Engineer: The target is Transmembrane protein 256 homolog, from Magnoliopsida: MDPRLWHKVAALSALGLGSYGAHGFKPKNPSYKEVWHTASLYHLVHTAALLAAPITSRPNIFGGLLTTGIVTFSGTCYAVAYLEDRTYSRLAPIGGFAFIGAWASLLF

The starting antibody Fv, numbered sequentially along each chain, is: VH: QVQLQESGPGLVKPSQTLSLTCSFSGFSVSTIYPDIGWIRQPSGKGLEWLAHIDFLGLLLYNPSLKSRLTISKDTSKNQVSLKITSVTAADTAVYFCARDGPFGIPGADWGQGTLVTVSS VL: DIQMTQSTSSLSASVGDRVTITCRASQDIGDYLSWYQQKPGKAVKLLIYYASNLQSGVPSRFSGSGSGTDYTLTISSLQQEDFATYFCLQHGSNSDTFGQGTKLEIK

Folding the sequences together gives this model.
């Protein structure tokens, strides 16, 4: 997979979903909007971190774990917010551990 | 070990607002992003779930009481608060706060409870 | 809202007995069910989470089973310290619901 293409897809999806959260997402329980915003924040921050993957000691591990974290954590939180069903939130810690693993891989 | 402690006014007059605070310590991740629920128990009766606030900022309320309940957090003080407006004698109970465990395990740790009496 | 029914409000048993306490949901709760123990003067204690998982520090004589709408808590050999009130909780929706409780007393 071309790393440059993947970064573009990640960045565009983060901006699009962030814009939707700010302008289009109108949940019945307004606090799901905060869940969406958290998902968008982690999505965008770790997409920016993904730009650094080529200069890390293990670019495939760092980039792969960041990608797993984005899909699992932010994806779960987006789903929880959109469906307004908190039971899916139990999957979010898996993505959080993937993020932690990515940053920890920089130690080796 | 997680430590949870409820504090409240003890006695509240009818029609006033009841304010409760849950203070928590002994876990660094939970002190930043608390998953806290409130539960009450009238004397000699069962447990009644009131409200929950999670790490993501999601607020959930007991539907029969929702119009009277507000849950909020102050991460700088490691506190979660519950307000109940327009109280009556029916709101007399022991009030508990409880912390969720990992992966959404509800009520992994509970406080000892604080008695609130609504009386003239 | 999901209603939870513990049809037995009190139960008498002797030390060493096998005890079961039941909890029924008004609809399928997808194993989003927990069991709690309450003793006077003590903090409420989580026993079982996600229907069948034993919480850390809880004796192995406690077990949970069931699925869908019908759930049970089992104490395989009742001990003196197990006399308490037991509550189930569903958390499979955007609001939680306790059962009314089952008080376990010495026969």
């Amino acid at each position: 997979m071309d790393p440059r293409l993947w970064h573009k897809v990640a960045a565009l999806s983060a901006l699009g979903l962030g814009s939707y959260g700010a302008h289009g997402f109108k949940p019945k329980n307004p606090s799901y909007k905060e869940v969406w915003h958290t998902a968008s924040l982690y999505h965008l921050v770790h997409t920016a971190a993904l730009l650094a993957a080529p200069i890390t000691s293990r670019p495939n591990i760092f980039g792969g774990l960041l990608t797993t974290g984005i899909v699992t954590f932010s994806g779960t939180c987006y789903a929880v917010a959109y469906l307004e069903d908190r039971t899916y939130s139990r999957l979010a810690p898996i993505g959080g551990f993937a993020f932690i693993g990515a940053w920890a891989s920089l130690l080796f | 070990q997680v430590q949870l402690q409820e504090s409240g006014p003890g006695l509240v007059k009818p029609s006033q607002t009841l304010s409760l605070t849950c203070s928590f310590s002994g876990f660094s991740v939970s002190t930043i992003y608390p998953d806290i629920g409130w539960i009450r128990q009238p004397s000699g009766k069962g447990l009644e779930w009131l409200a929950h606030i999670d790490f993501l900022g999601l607020l959930l309320y007991n539907p029969s009481l929702k119009s009277r309940l507000t849950i909020s957090k102050d991460t700088s003080k490691n506190q979660v608060s519950l307000k109940i407006t327009s109280v009556t004698a029916a709101d007399t109970a022991v009030y508990f706060c409880a912390r969720d465990g990992p992966f959404g395990i509800p009520g992994a740790d509970w406080g000892q409870g604080t008695l609130v009496t609504v009386s003239s | 809202d999901i209603q939870m029914t513990q049809s037995t409000s009190s139960l008498s048993a002797s030390v060493g007995d096998r005890v079961t306490i039941t909890c029924r949901a008004s609809q399928d709760i997808g194993d989003y069910l927990s069991w709690y123990q309450q003793k006077p003067g003590k903090a409420v204690k989580l026993l079982i989470y996600y229907a069948s998982n034993l919480q850390s520090g809880v004796p192995s004589r406690f077990s949970g089973s069931g699925s869908g709408t019908d759930y049970t808590l089992t104490i395989s050999s009742l001990q003196q310290e197990d006399f308490a009130t037991y509550f189930c909780l569903q958390h499979g929706s955007n609001s939680d619901t306790f059962g009314q409780g089952t008080k376990l007393e010495i026969k």

Analyst: All structures and outcomes here come from a structural model, so they are plausible predictions that no measurement has confirmed.

Engineer: What does VL H91→W, in CDR-L3, do in the first trial?

Analyst: Predicted binding is unchanged. Histidine only grazes target R86 and T87, and the larger tryptophan does no more, while VL Y50 loses its packing on target R90. The starting design remains the baseline.

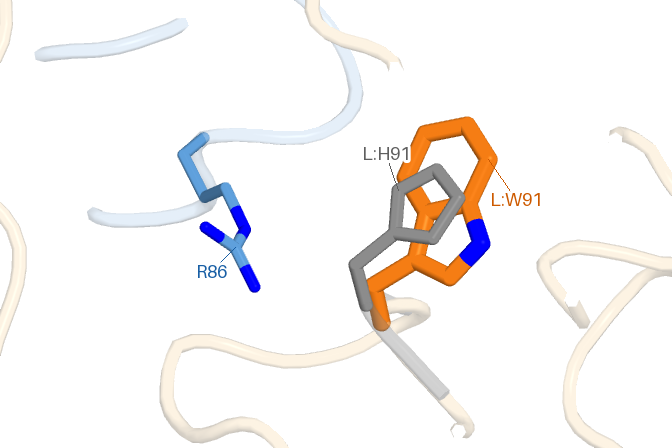
VL H91→W near target R86, with the old side chain gray, the new one orange and target residues blue. The close-ups each come from a single predicted structure, whose polar contacts are dashed; the text goes by what most predictions agree on, which may be fewer bonds.

Engineer: And VL H91→Y?

Analyst: Predicted affinity holds level, so histidine stays. Tyrosine packs against target R90 and hydrogen-bonds to it through a backbone group. However, VL Y32 loses its packing on target T87, and VL Y50 on R90, so the changes may cancel.

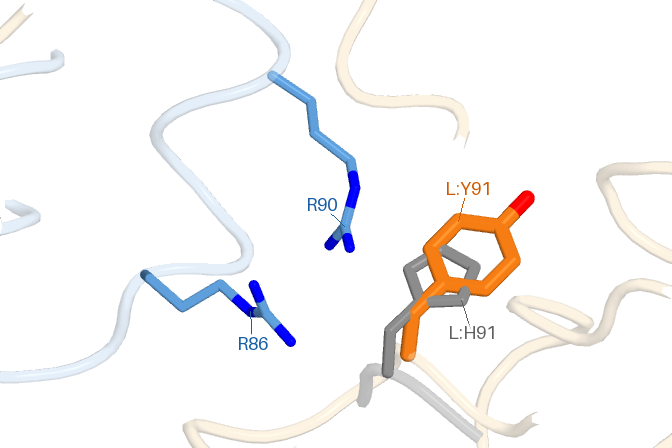
VL H91→Y with target R86 and R90.

Engineer: What about VL S93→P, in the same loop?

Analyst: It brings a large predicted gain and joins the baseline. Serine has a backbone hydrogen bond with target R86; proline bonds to R86 backbone to backbone and also rests against target D85. VL H91 now packs on R86, and the backbones of VL G92 and S95 bond to it, although VL N94 loses its bond to the R86 backbone. Proline's ring restricts the chain, probably holding the loop in a shape that fits this arginine.

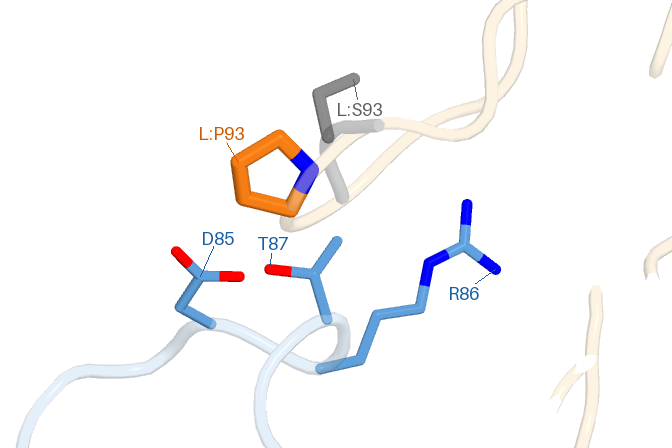
VL S93→P with target D85, R86 and T87.

Engineer: How does VH G57→N fare, in CDR-H2?

Analyst: Predicted binding is improved, and the substitution is carried forward. Glycine, having no side chain, hardly reaches target S31 and E34. Asparagine packs against E34 and hydrogen-bonds to it. An amide is a good donor for a carboxylate, which plausibly explains the gain.

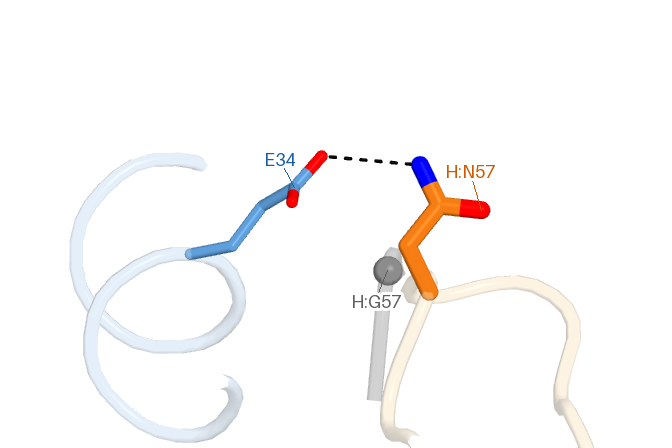
VH G57→N with target E34.

Engineer: Next door, what happens with VH L58→Y?

Analyst: Predicted affinity falls sharply, so leucine stays. It nestles against target S31, Y32 and R86. With tyrosine the model cannot place the antibody reliably, leaving no new contacts to interpret. The long, rigid ring may fit this spot poorly.

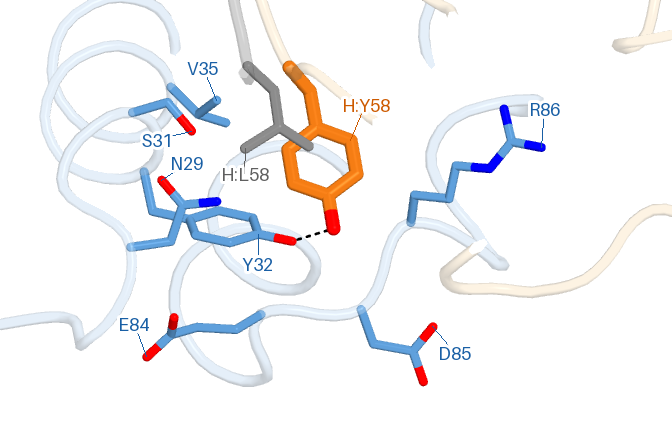
VH L58→Y with target N29, S31, Y32, V35, E84, D85 and R86.

Engineer: What does VL Y32→H do in CDR-L1?

Analyst: There is no appreciable change in predicted binding, and the baseline stands. Tyrosine lies against target T87 and R90 and hydrogen-bonds to R90. The smaller histidine keeps only the T87 packing, but VL D31 forms a salt bridge with R90, which may compensate.

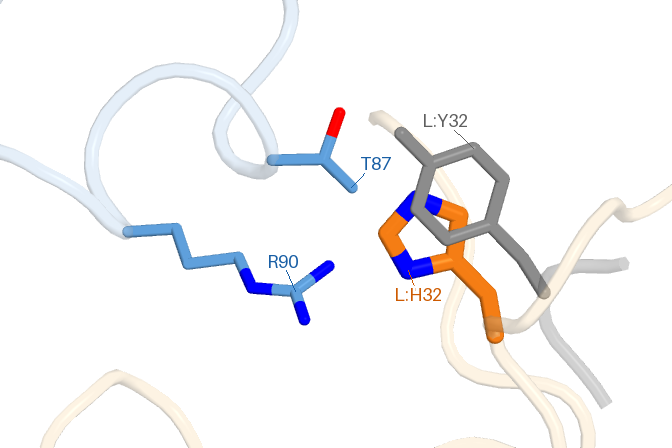
VL Y32→H with target T87 and R90.

Engineer: And VL S95→Q, back in CDR-L3?

Analyst: Predicted binding is unchanged, so serine remains. Both residues hydrogen-bond to target R86 through the backbone, and the longer side chain adds no contact.

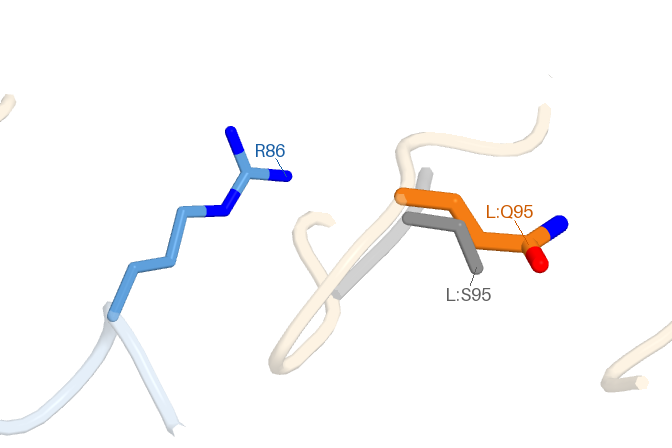
VL S95→Q with target R86.

Engineer: How does VL H91→I compare?

Analyst: It leaves predicted affinity about the same and is not kept. Histidine packs on target R86, whereas the branched isoleucine only brushes R86 and T87. VL N94 gains packing on target Y32, while VL Y32 loses its packing on target R90 and VL S95 its bond to R86. These shifts seem to have little net effect.

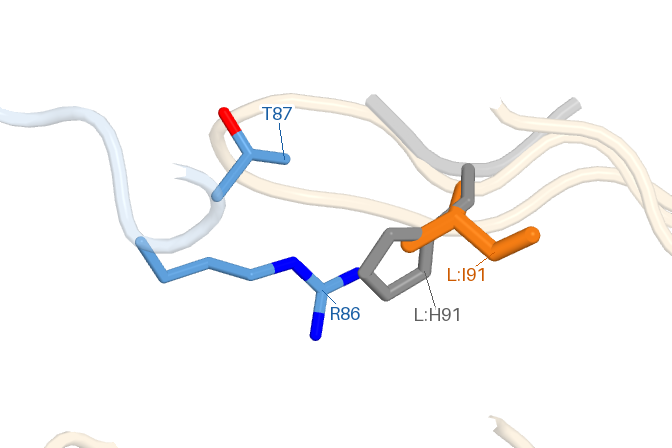
VL H91→I with target R86 and T87.

Engineer: What about VH F103→L, in CDR-H3?

Analyst: Neither a gain nor a loss is predicted, and phenylalanine stays. Both side chains merely skim target R90 and I94, so the aromatic ring probably contributes little in this baseline.

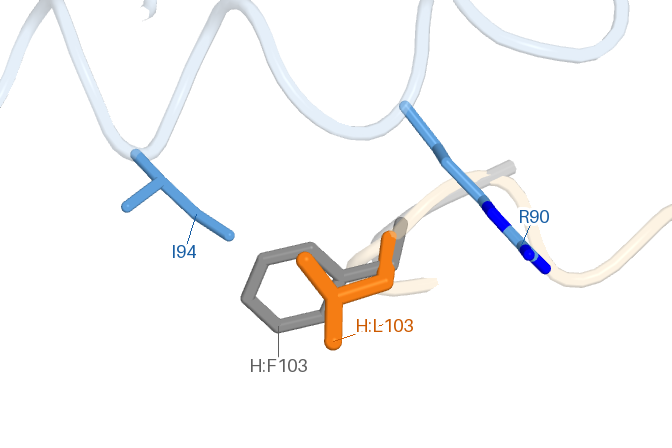
VH F103→L with target R90 and I94.

Engineer: What comes of VH L58→E?

Analyst: A large predicted loss, so it is dropped. Leucine packs against target S31, Y32 and R86, while the glutamate variant has no trustworthy pose. A nearby arginine might seem to invite an acid, but burying a charge in place of a hydrophobic side chain is probably costly.

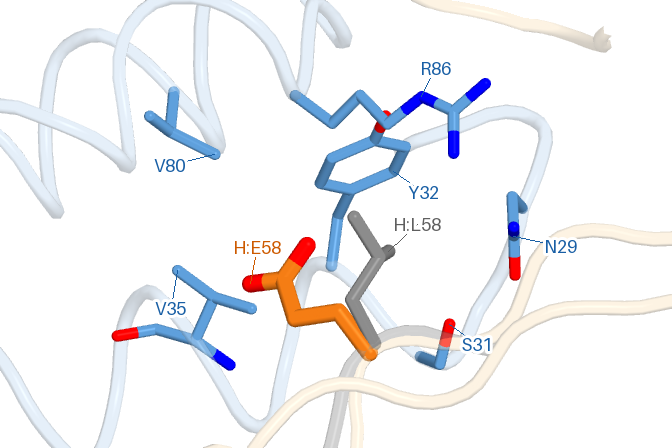
VH L58→E laid onto the earlier design's pose, with target N29, S31, Y32, V35, V80 and R86.

Engineer: And VL H91→R?

Analyst: Predicted affinity rises, and arginine enters the baseline. Like histidine, it packs on target R86, though it now puts two positive charges close together. VH L58 also gains packing on target V35. Arginines can stack their flat ends despite the repulsion, and nearby VL D96 may offset the charge, but the contacts do not clearly explain the gain.

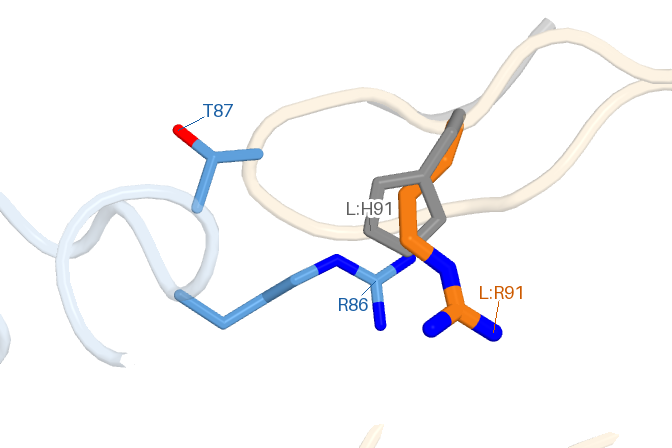
VL H91→R with target R86 and T87.

Engineer: What does the neighbouring VL G92→V do?

Analyst: Predicted binding is reduced, so glycine stays. Valine keeps the backbone bond to target R86, but VL P93 loses its own. Packing also disappears between VH L58 and target V35, and between VL Y32 and target R90. VH V29 and Y33 newly reach target F97, and Y33 reaches target P93 too. Valine's more restricted backbone may distort the loop and shift the whole fit.

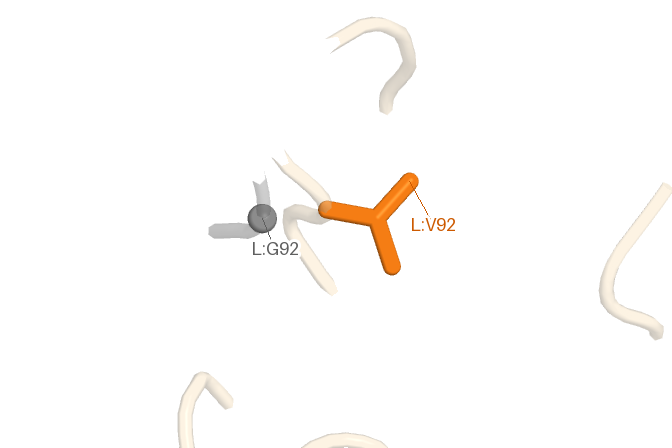
VL G92→V, with no target residue close enough to be drawn.

Engineer: How does VH L58→Y do on the current baseline?

Analyst: Again there is a large predicted loss, and leucine is retained. This time tyrosine has a pose, keeping leucine's packing on target S31, Y32, V35 and R86 and adding V80. Those contacts do not account for the loss. Taken with glutamate, the result suggests a site suited to a compact, nonpolar side chain.

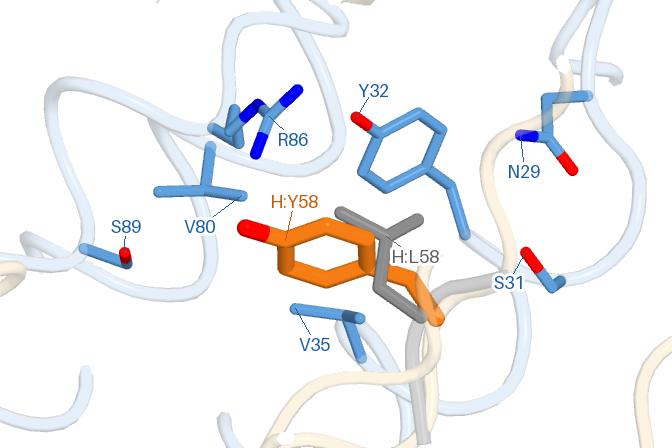
VH L58→Y with target N29, S31, Y32, V35, V80, R86 and S89.

Engineer: What about VH L60→H, also in CDR-H2?

Analyst: Predicted affinity falls, and the baseline stands. Histidine preserves leucine's packing on target R86 and adds packing and a hydrogen bond with target Y32. VH H52 also bonds to R86, and VH F55 packs on target P93. However, VL N94 loses its hydrogen bonds to target Y32 and the E84 backbone. Histidine may be displacing a more useful partner for that tyrosine.

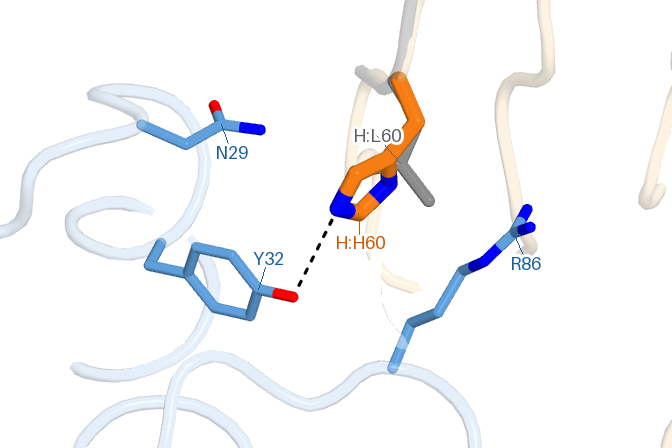
VH L60→H with target N29, Y32 and R86.

Engineer: And VL R91→Y?

Analyst: Predicted binding is reduced, so arginine stays. Tyrosine removes the like-charge pairing but makes only glancing contact with target R86 and T87. VH L58 loses its packing on target S31 and V35, although VL Y32 gains a hydrogen bond to target R90. Arginine's advantage may lie partly in how it seats CDR-H2.

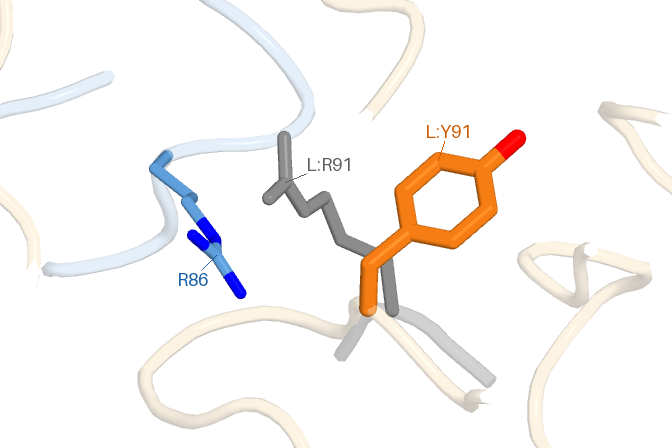
VL R91→Y with target R86.

Engineer: Which design is best overall?

Analyst: The one carrying VL S93→P, VH G57→N and VL H91→R. Its predicted binding is greatly improved over the start, and its modelled interface is confident. Its sequence is: VH: QVQLQESGPGLVKPSQTLSLTCSFSGFSVSTIYPDIGWIRQPSGKGLEWLAHIDFLNLLLYNPSLKSRLTISKDTSKNQVSLKITSVTAADTAVYFCARDGPFGIPGADWGQGTLVTVSS VL: DIQMTQSTSSLSASVGDRVTITCRASQDIGDYLSWYQQKPGKAVKLLIYYASNLQSGVPSRFSGSGSGTDYTLTISSLQQEDFATYFCLQRGPNSDTFGQGTKLEIK

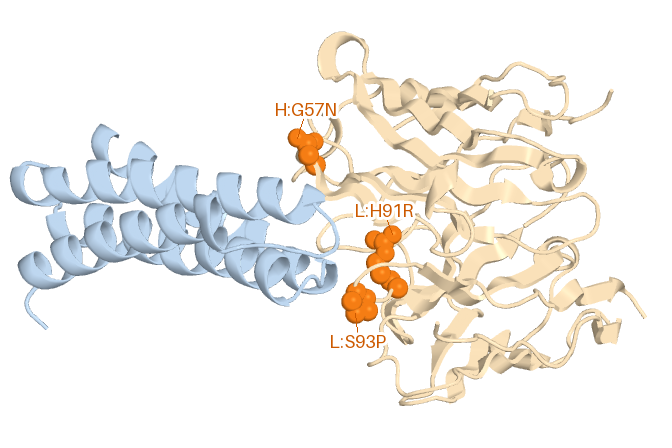
The whole final complex, with the target pale blue, the binder pale orange and side chains that differ from the start as orange spheres.

Engineer: What does this target want from a binder?

Analyst: The predictions favor a close fit around target R86. In CDR-L3, that means arginine at VL 91, glycine at 92 and proline at 93, with backbone hydrogen bonds from positions 92, 93 and 95 and a salt bridge from D96. VL N94 bonds to target Y32 and the E84 backbone. Position 95 accepts serine or glutamine.

In CDR-H2, they favor an amide at VH 57 facing target E34, and leucines at 58 and 60. VH F55, L56 and L59 add packing, with the L59 backbone bonding to target N29 and S31, though these positions are untested. VL Y32 and Y50 cover target R90, and there is some latitude at VL 32 and VH 103.

The substitutions to avoid are tyrosine or glutamate at VH 58, histidine at VH 60, valine at VL 92, and tyrosine in place of VL R91. Added contacts can accompany a predicted loss, so the predictions favor additions that preserve the existing fit around target Y32 and R86.